# Mutating a nanobody against a cyanobacterial ATPase

Target, an ATPase sequence from Cyanophyceae: MTTNPESESQVAVSPETDALVEQEMAGQDVDLKRETKALIEAIKKRAQSEIQAARDLTREAYLAAVRRARESIEETKLIDPDRLEQSVQLIQQEAQKNWQSIADEIPRWGDRLTEAAKAAWTVLTQSQQSQSDNSDS

Starting nanobody (VHH): QVQLQESGGGLVEAGGSLRLSCLGSGLISIFSSMGWFRQAPGKEREFVASISWFSGRTNYADSVKGRFTISRDNAKNTVYLQMSSLKPEDTAVYYCAGSILFLPPVWGQGTQVTVSS

Co-folded model of the target and the binder:
């Protein structure tokens, strides 16, 4: 039975998100942590893109965008509500402790944060599952 | 883009059971989550159940909790909805859906379930 060290390194997950989840969810299931990391990155990049487009790079605007992103996902009903709630709580905690770091991630112009969020989720959901079996097992 | 196709619908007596299947034309692992919705005539489409790809956690509408079970079989590239203790109000077209975050869900064509007394 092989372990999956790639799930901990997450190709599209920032080091800050990886560390936050590993610290706050220490000892929890690996797949649960992977889902939480992916949700956090997707929501953060969506919220950062929204405040970048609005030219309002404040913590308050960021947290409002996080709530809108959460509501959008929650309305689909397709994402586990517990994972979504925990993801939002961790994003809020990060924003309280490290707002300048989050703000520094936001490019001043021309970036495709929304596309990066979609790409990050796709890579995370595909890389662990496609790696696990079909070609050899 | 992966296409979803439902099957297993039909006519069943109240109190009976039915299993719906949702098969993907490509790997369904691209979805962060998959689920079932239903639409009765003249009603809006409503959520029934969902399953998360990584954790396997499930979520259910209150109206079906304890009676319906969502599951998946990765080897068959299929998601199931096991329905039991069916009631006439469960009568609807059932749709499978897959979610990629911040994109519109991918929908199947739907399968009719009719519960008679």
């Amino acid at each position: 039975m092989t372990t999956n060290p790639e799930s901990e390194s997450q190709v599209a997950v920032s080091p800050e998100t990886d560390a936050l989840v590993e610290q706050e969810m220490a000892g929890q299931d690996v797949d649960l942590k992977r889902e939480t990391k992916a949700l956090i990155e997707a929501i953060k990049k969506r919220a950062q893109s929204e405040i970048q487009a609005a030219r309002d790079l404040t913590r308050e605007a960021y947290l409002a965008a996080v709530r809108r992103a959460r509501e959008s996902i929650e309305e689909t009903k397709l994402i586990d509500p517990d994972r979504l709630e925990q993801s939002v709580q961790l994003i809020q905690q990060e924003a309280q402790k490290n707002w300048q770091s989050i703000a520094d991630e936001i490019p001043r112009w021309g970036d495709r944060l929304t596309e990066a969020a979609k790409a990050a989720w796709t890579v995370l959901t595909q890389s662990q599952q496609s790696q696990s079996d079909n070609s050899d097992s | 883009q992966v296409q979803l196709q439902e099957s297993g619908g039909g006519l069943v007596e109240a109190g009976g059971s039915l299993r719906l299947s949702c098969l993907g034309s490509g790997l369904i692992s691209i979805f962060s989550s998959m689920g079932w919705f239903r639409q009765a005539p003249g009603k809006e489409r409503e959520f029934v159940a969902s399953i998360s790809w990584f954790s396997g956690r499930t979520n259910y509408a209150d109206s079906v909790k304890g009676r319906f079970t969502i599951s998946r079989d990765n080897a068959k590239n299929t998601v199931y909805l096991q329905m039991s203790s069916l009631k006439p109000e469960d009568t609807a077209v059932y749709y499978c859906a897959g979610s990629i975050l911040f994109l519109p869900p991918v929908w199947g064509q739907g399968t009719q379930v009719t519960v008679s007394s």

The site was mostly helical. It combined a hydrophobic patch (target Leu39, Ala42, Ile43, Ala69 and Ile73), a loop from Lys77 to Asp80, and charged residues including Asp31, Glu35 and Arg83. Numbering is sequential along each chain, with no antibody scheme applied.

Every structure and outcome here was computed, and none was measured. Each variant was built on, and compared with, the best design so far, called the incumbent.

## A97R and S99A

In the binder's CDR3, Ala97 grazed target Leu78, and Ser99 packed against it. Mutating both was computed to be strongly unfavorable, leaving no reliable binding pose. Arginine may have been too large and charged to sit near that leucine, but its effect could not be separated from the loss of the serine hydroxyl.

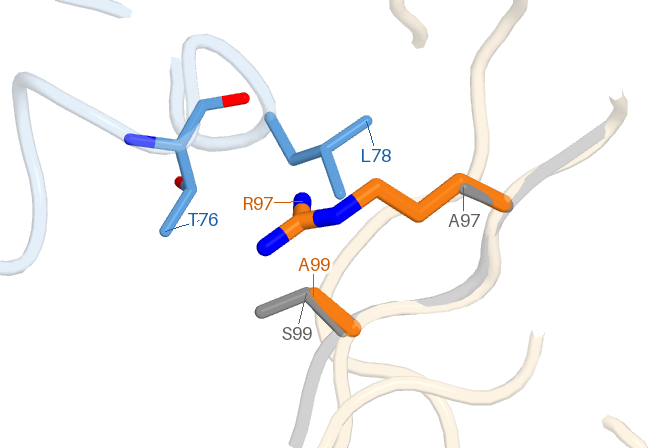
A97R and S99A overlaid on the earlier pose near target Thr76 and Leu78, with old side chains gray, new ones orange and target residues blue. The close-ups each come from a single predicted structure, whose polar contacts are dashed; the discussion ignores those that don't recur across predictions.

## S52H

Ser52 in CDR2 lightly touched target Glu35. Histidine here was computed to be highly unfavorable. The complex could not be modelled with confidence, perhaps because the ring needed more room than the serine had occupied.

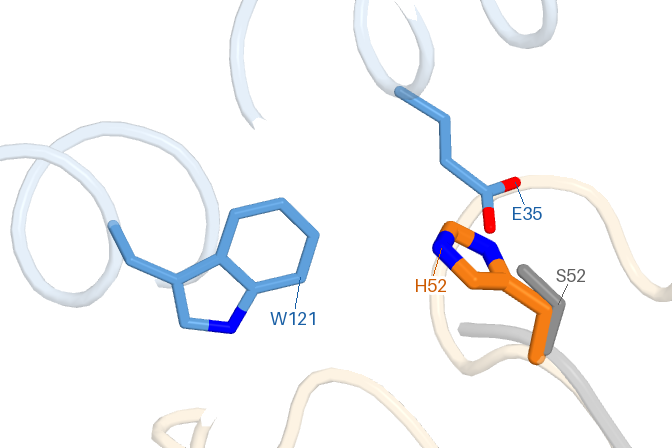
S52H overlaid on the earlier pose, with target Glu35 and Trp121.

## S55G

Ser55, also in CDR2, hydrogen-bonded to target Glu35. The change to glycine was computed to be very unfavorable, and no dependable pose emerged. Glycine has no hydroxyl to offer a carboxylate and makes a loop more flexible, so either effect could have contributed.

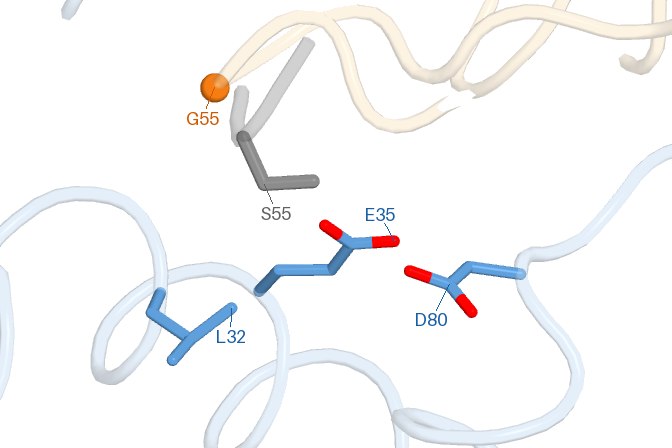
S55G overlaid on the earlier pose, with target Leu32, Glu35 and Asp80.

## N59D

Asn59 in CDR2 only brushed target Pro81. Although similar in shape, aspartate was computed to be strongly unfavorable and gave no trustworthy pose. Its negative charge was plausibly repelled by nearby target Asp80.

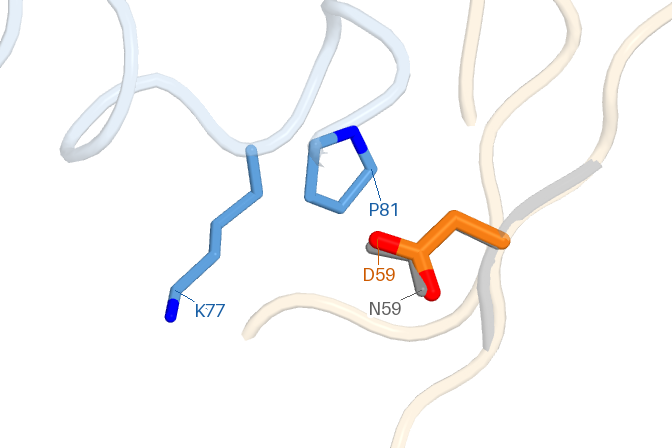
N59D overlaid on the earlier pose, with target Lys77 and Pro81.

## S32F

Ser32 in CDR1 had no consistent contact with the target. Phenylalanine was computed to be strongly favorable, and this variant became the incumbent. The ring packed against target Ala38, Leu39 and Ile79, while binder Pro105 gained contact with target Leu78. The larger side chain probably buried nonpolar surface that serine could not reach.

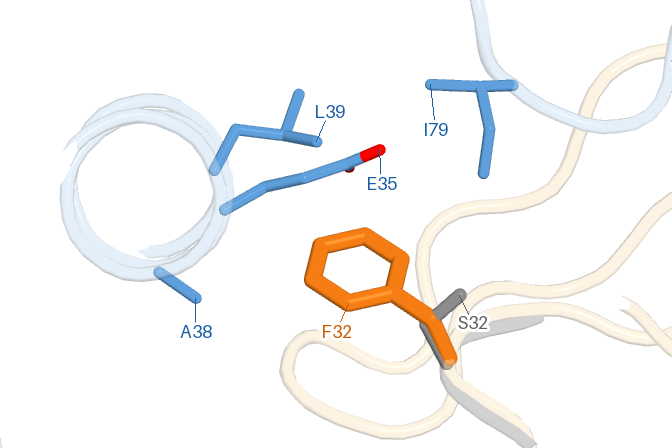
S32F with the old binder overlaid on the new pose, showing target Glu35, Ala38, Leu39 and Ile79.

## G98W

Gly98 in CDR3 made marginal contact with target Leu78. A tryptophan there was computed to be unfavorable. Despite its size, it too only grazed the leucine, so the added bulk may have disturbed the loop without offering useful packing.

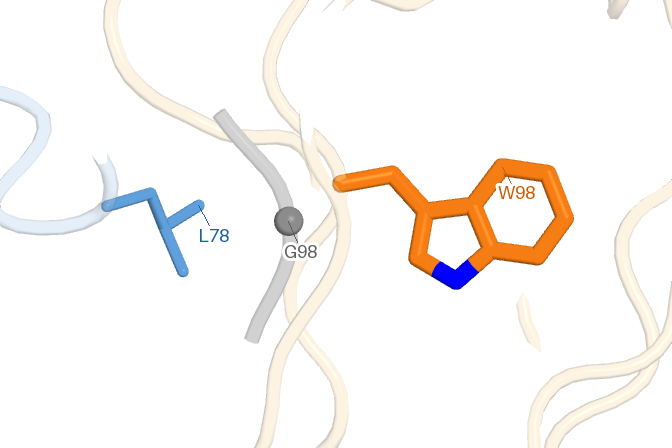
G98W beside target Leu78.

## R57E

Arg57 in CDR2 packed on target Leu32 and formed salt bridges with Glu35 and Asp80, although it also lay near the target's positive Arg83. Reversing its charge was computed to be highly unfavorable. No convincing pose remained, probably because glutamate turned two attractions into repulsions, outweighing any benefit near Arg83.

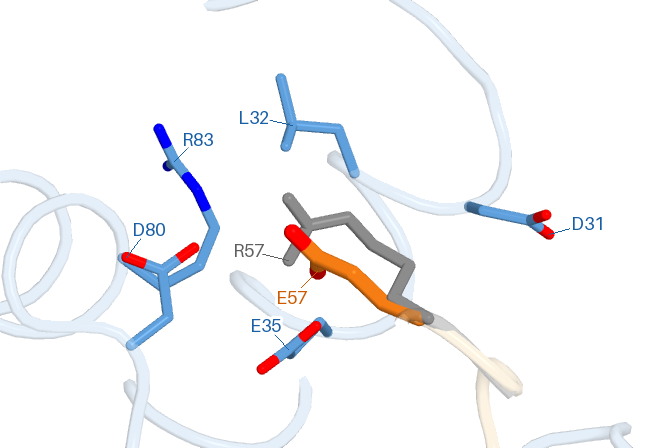
R57E overlaid on the earlier pose, with target Asp31, Leu32, Glu35, Asp80 and Arg83.

## G98L

This variant put leucine in place of Gly98, at the fringe of target Leu78. The mutation was computed to be unfavorable. The new side chain hardly touched Leu78, and binder Ser33 lost its packing on that residue. As with tryptophan, extra volume may have unsettled the neighboring residues.

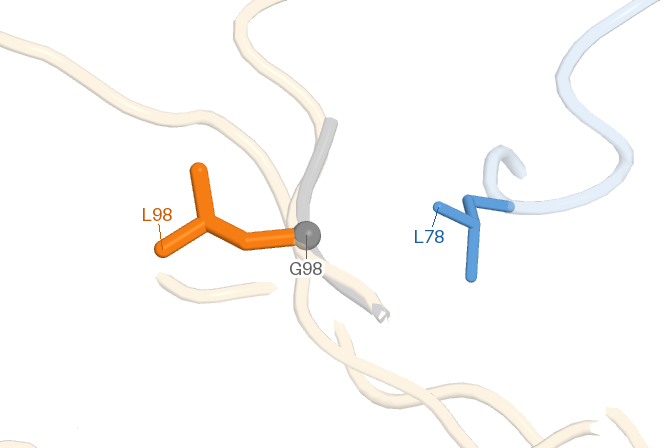
G98L beside target Leu78.

## I100P

Ile100 in CDR3 made no lasting target contact. Its replacement by proline was computed to be unfavorable. Proline made none either, but binder Pro105 stopped packing on target Leu78. Because proline restricts the backbone, a change in loop shape was a plausible cause.

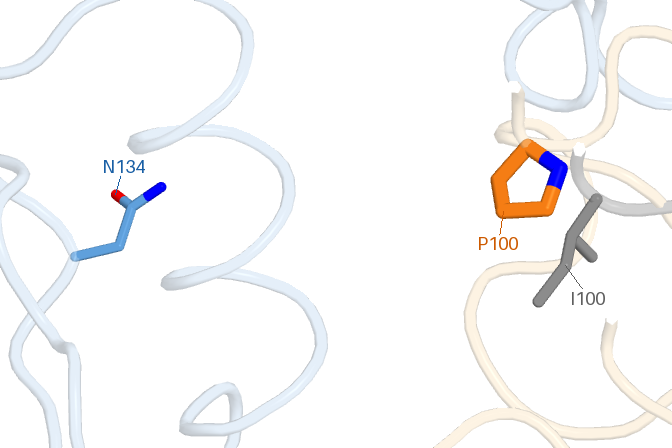
I100P shown with target Asn134.

## G35W and R57K

Gly35 in CDR1 skimmed target Leu78, while Arg57 bridged target Glu35 and Asp80 and packed on Leu32. Together, the mutations were computed to be very unfavorable, with no reliable pose. Tryptophan may have crowded Leu78, or lysine, though still positive, may have failed to span both carboxylates as arginine's broad guanidinium group did. Neither mutation was tested alone.

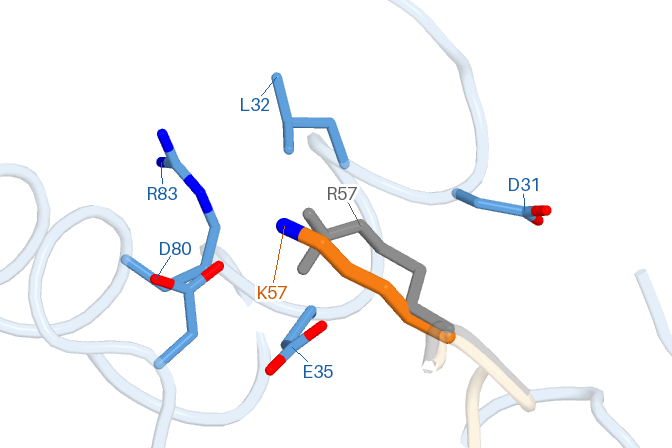
R57K overlaid on the earlier pose, with target Asp31, Leu32, Glu35, Asp80 and Arg83.

## N59R

In the incumbent, Asn59 had no persistent target contact. Arginine was computed to be favorable and was carried forward alongside S32F. It hydrogen-bonded to the backbone of target Lys77 and packed on Asp80 and Pro81. Its length likely brought this loop within reach. A positive charge near Asp80 would also fit the earlier aspartate result, although no salt bridge appeared.

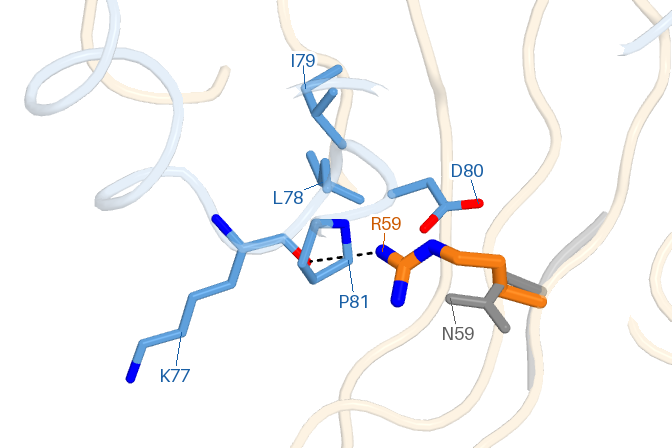
N59R beside the target stretch from Lys77 to Pro81.

## S29D and F54S

Ser29 in CDR1 grazed target Gln10, and Phe54 in CDR2 packed on target Ser7 and Ala38. The pair was computed to be favorable, so both mutations joined the incumbent. Asp29 lightly touched target Ser9 and Gln10, and Ser54 just reached Arg34, Glu35 and Ala38. Elsewhere, binder Arg57 gained packing on target Arg83, while binder Phe32 lost packing on Glu35. These contacts did not clearly explain the gain, and neither mutation could be credited alone.

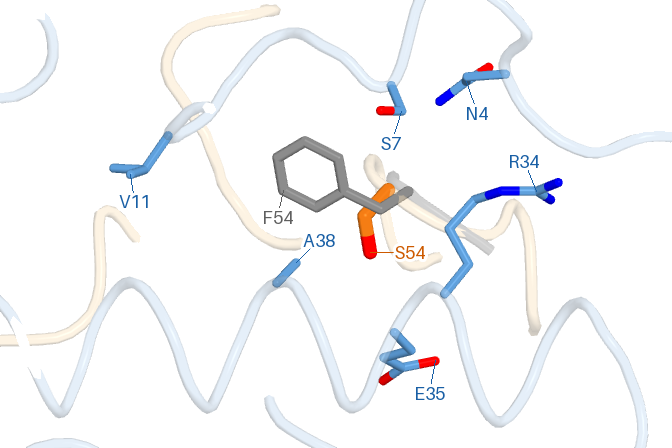
F54S with target residues including Ser7, Arg34, Glu35 and Ala38.

## L101F

Leu101 in CDR3 packed against target Ile73 and Ile79. Enlarging it to phenylalanine was computed to be unfavorable. The ring kept Ile73 and reached Leu39 and Ala42, but gave up Ile79. Branched leucine may simply have fitted between the isoleucines better than a flat ring.

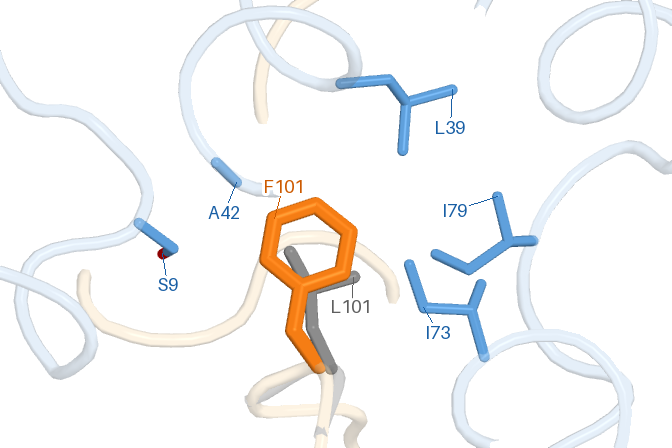
L101F with target residues including Leu39, Ala42, Ile73 and Ile79.

## G98D

Gly98, still in faint contact with target Leu78, was changed to aspartate. This was computed to be unfavorable. Aspartate touched the leucine just as faintly, and binder Pro105 lost its packing there. Aromatic, aliphatic and acidic replacements had all fared worse, suggesting that the position needed glycine's small size or backbone freedom.

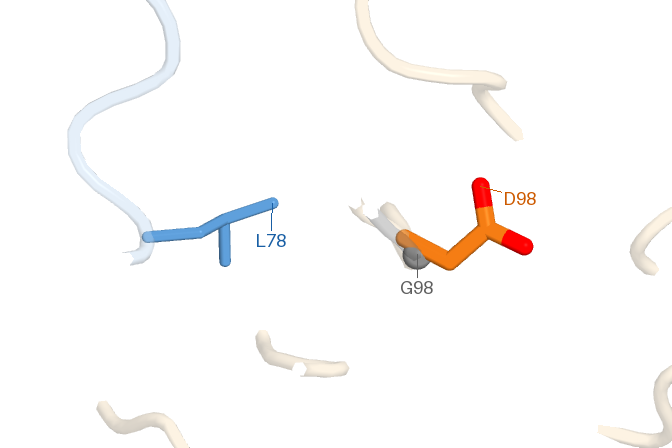
G98D beside target Leu78.

## D29Y and G35Y

In CDR1, Asp29 brushed target Ser9 and Gln10, and Gly35 brushed target Leu78. Tyrosine at both positions was computed to be strongly unfavorable, and no credible pose resulted. Crowding at binder position 35 would fit both this variant and the one carrying G35W, but each included a second mutation, so the cause remained uncertain.

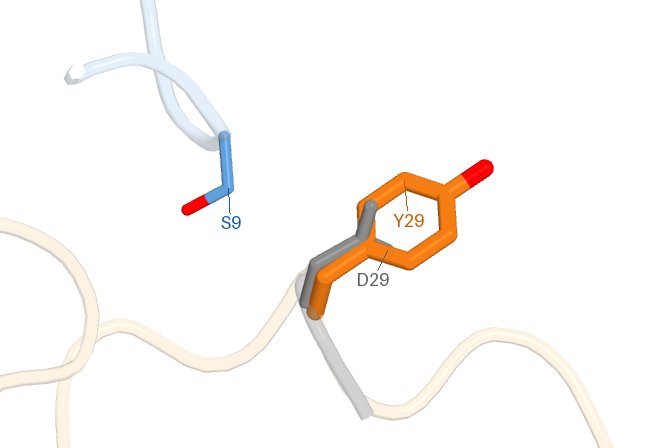
D29Y overlaid on the earlier pose, with target Ser9.

## The final design

The best design overall: QVQLQESGGGLVEAGGSLRLSCLGSGLIDIFFSMGWFRQAPGKEREFVASISWSSGRTRYADSVKGRFTISRDNAKNTVYLQMSSLKPEDTAVYYCAGSILFLPPVWGQGTQVTVSS

It carried S29D, S32F, F54S and N59R. Relative to the start, this combination was computed to be strongly favorable, and its interface was predicted with confidence.

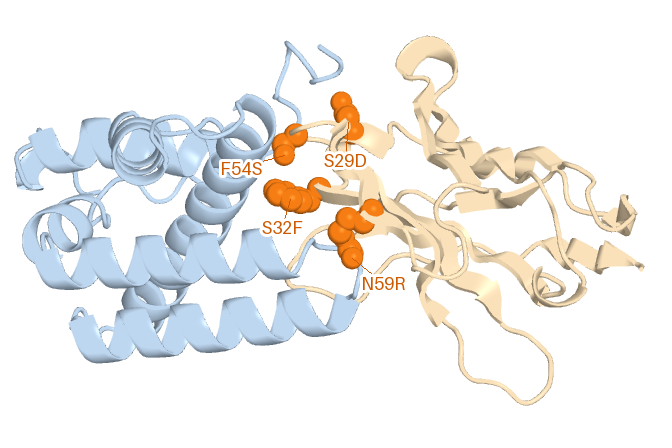
The final complex, with the target pale blue, the binder pale orange and side chains that differ from the start as orange spheres.

## What this target wants from a binder

The predictions favored a close fit around target Leu78, which was surrounded by binder Ser33, Phe37, Ser99 and Pro105, with Ser33 also hydrogen-bonding to its backbone. On the hydrophobic patch, binder Leu101 met Ile73 and Ile79, while binder Phe102, never mutated, covered Ala42, Ile43, Arg46, Ala69 and Ile73. Phenylalanine at binder position 32 gave the largest computed gain, and in the final model it packed on target Gln10 and Ala38.

In CDR2, the predictions favored hydrogen-bond donors and positive charge: Ser55 for target Glu35, Arg57 for Glu35 and Asp80, and Arg59 for the Lys77 backbone.

They argued against acidic residues at binder positions 57 and 59, histidine at 52, glycine at 55, proline at 100, phenylalanine at 101, and replacing Gly98. Bulky residues at 35 and 97 were also suspect, though tested only in pairs. Added size was favored where it reached new target surface while preserving the existing fit.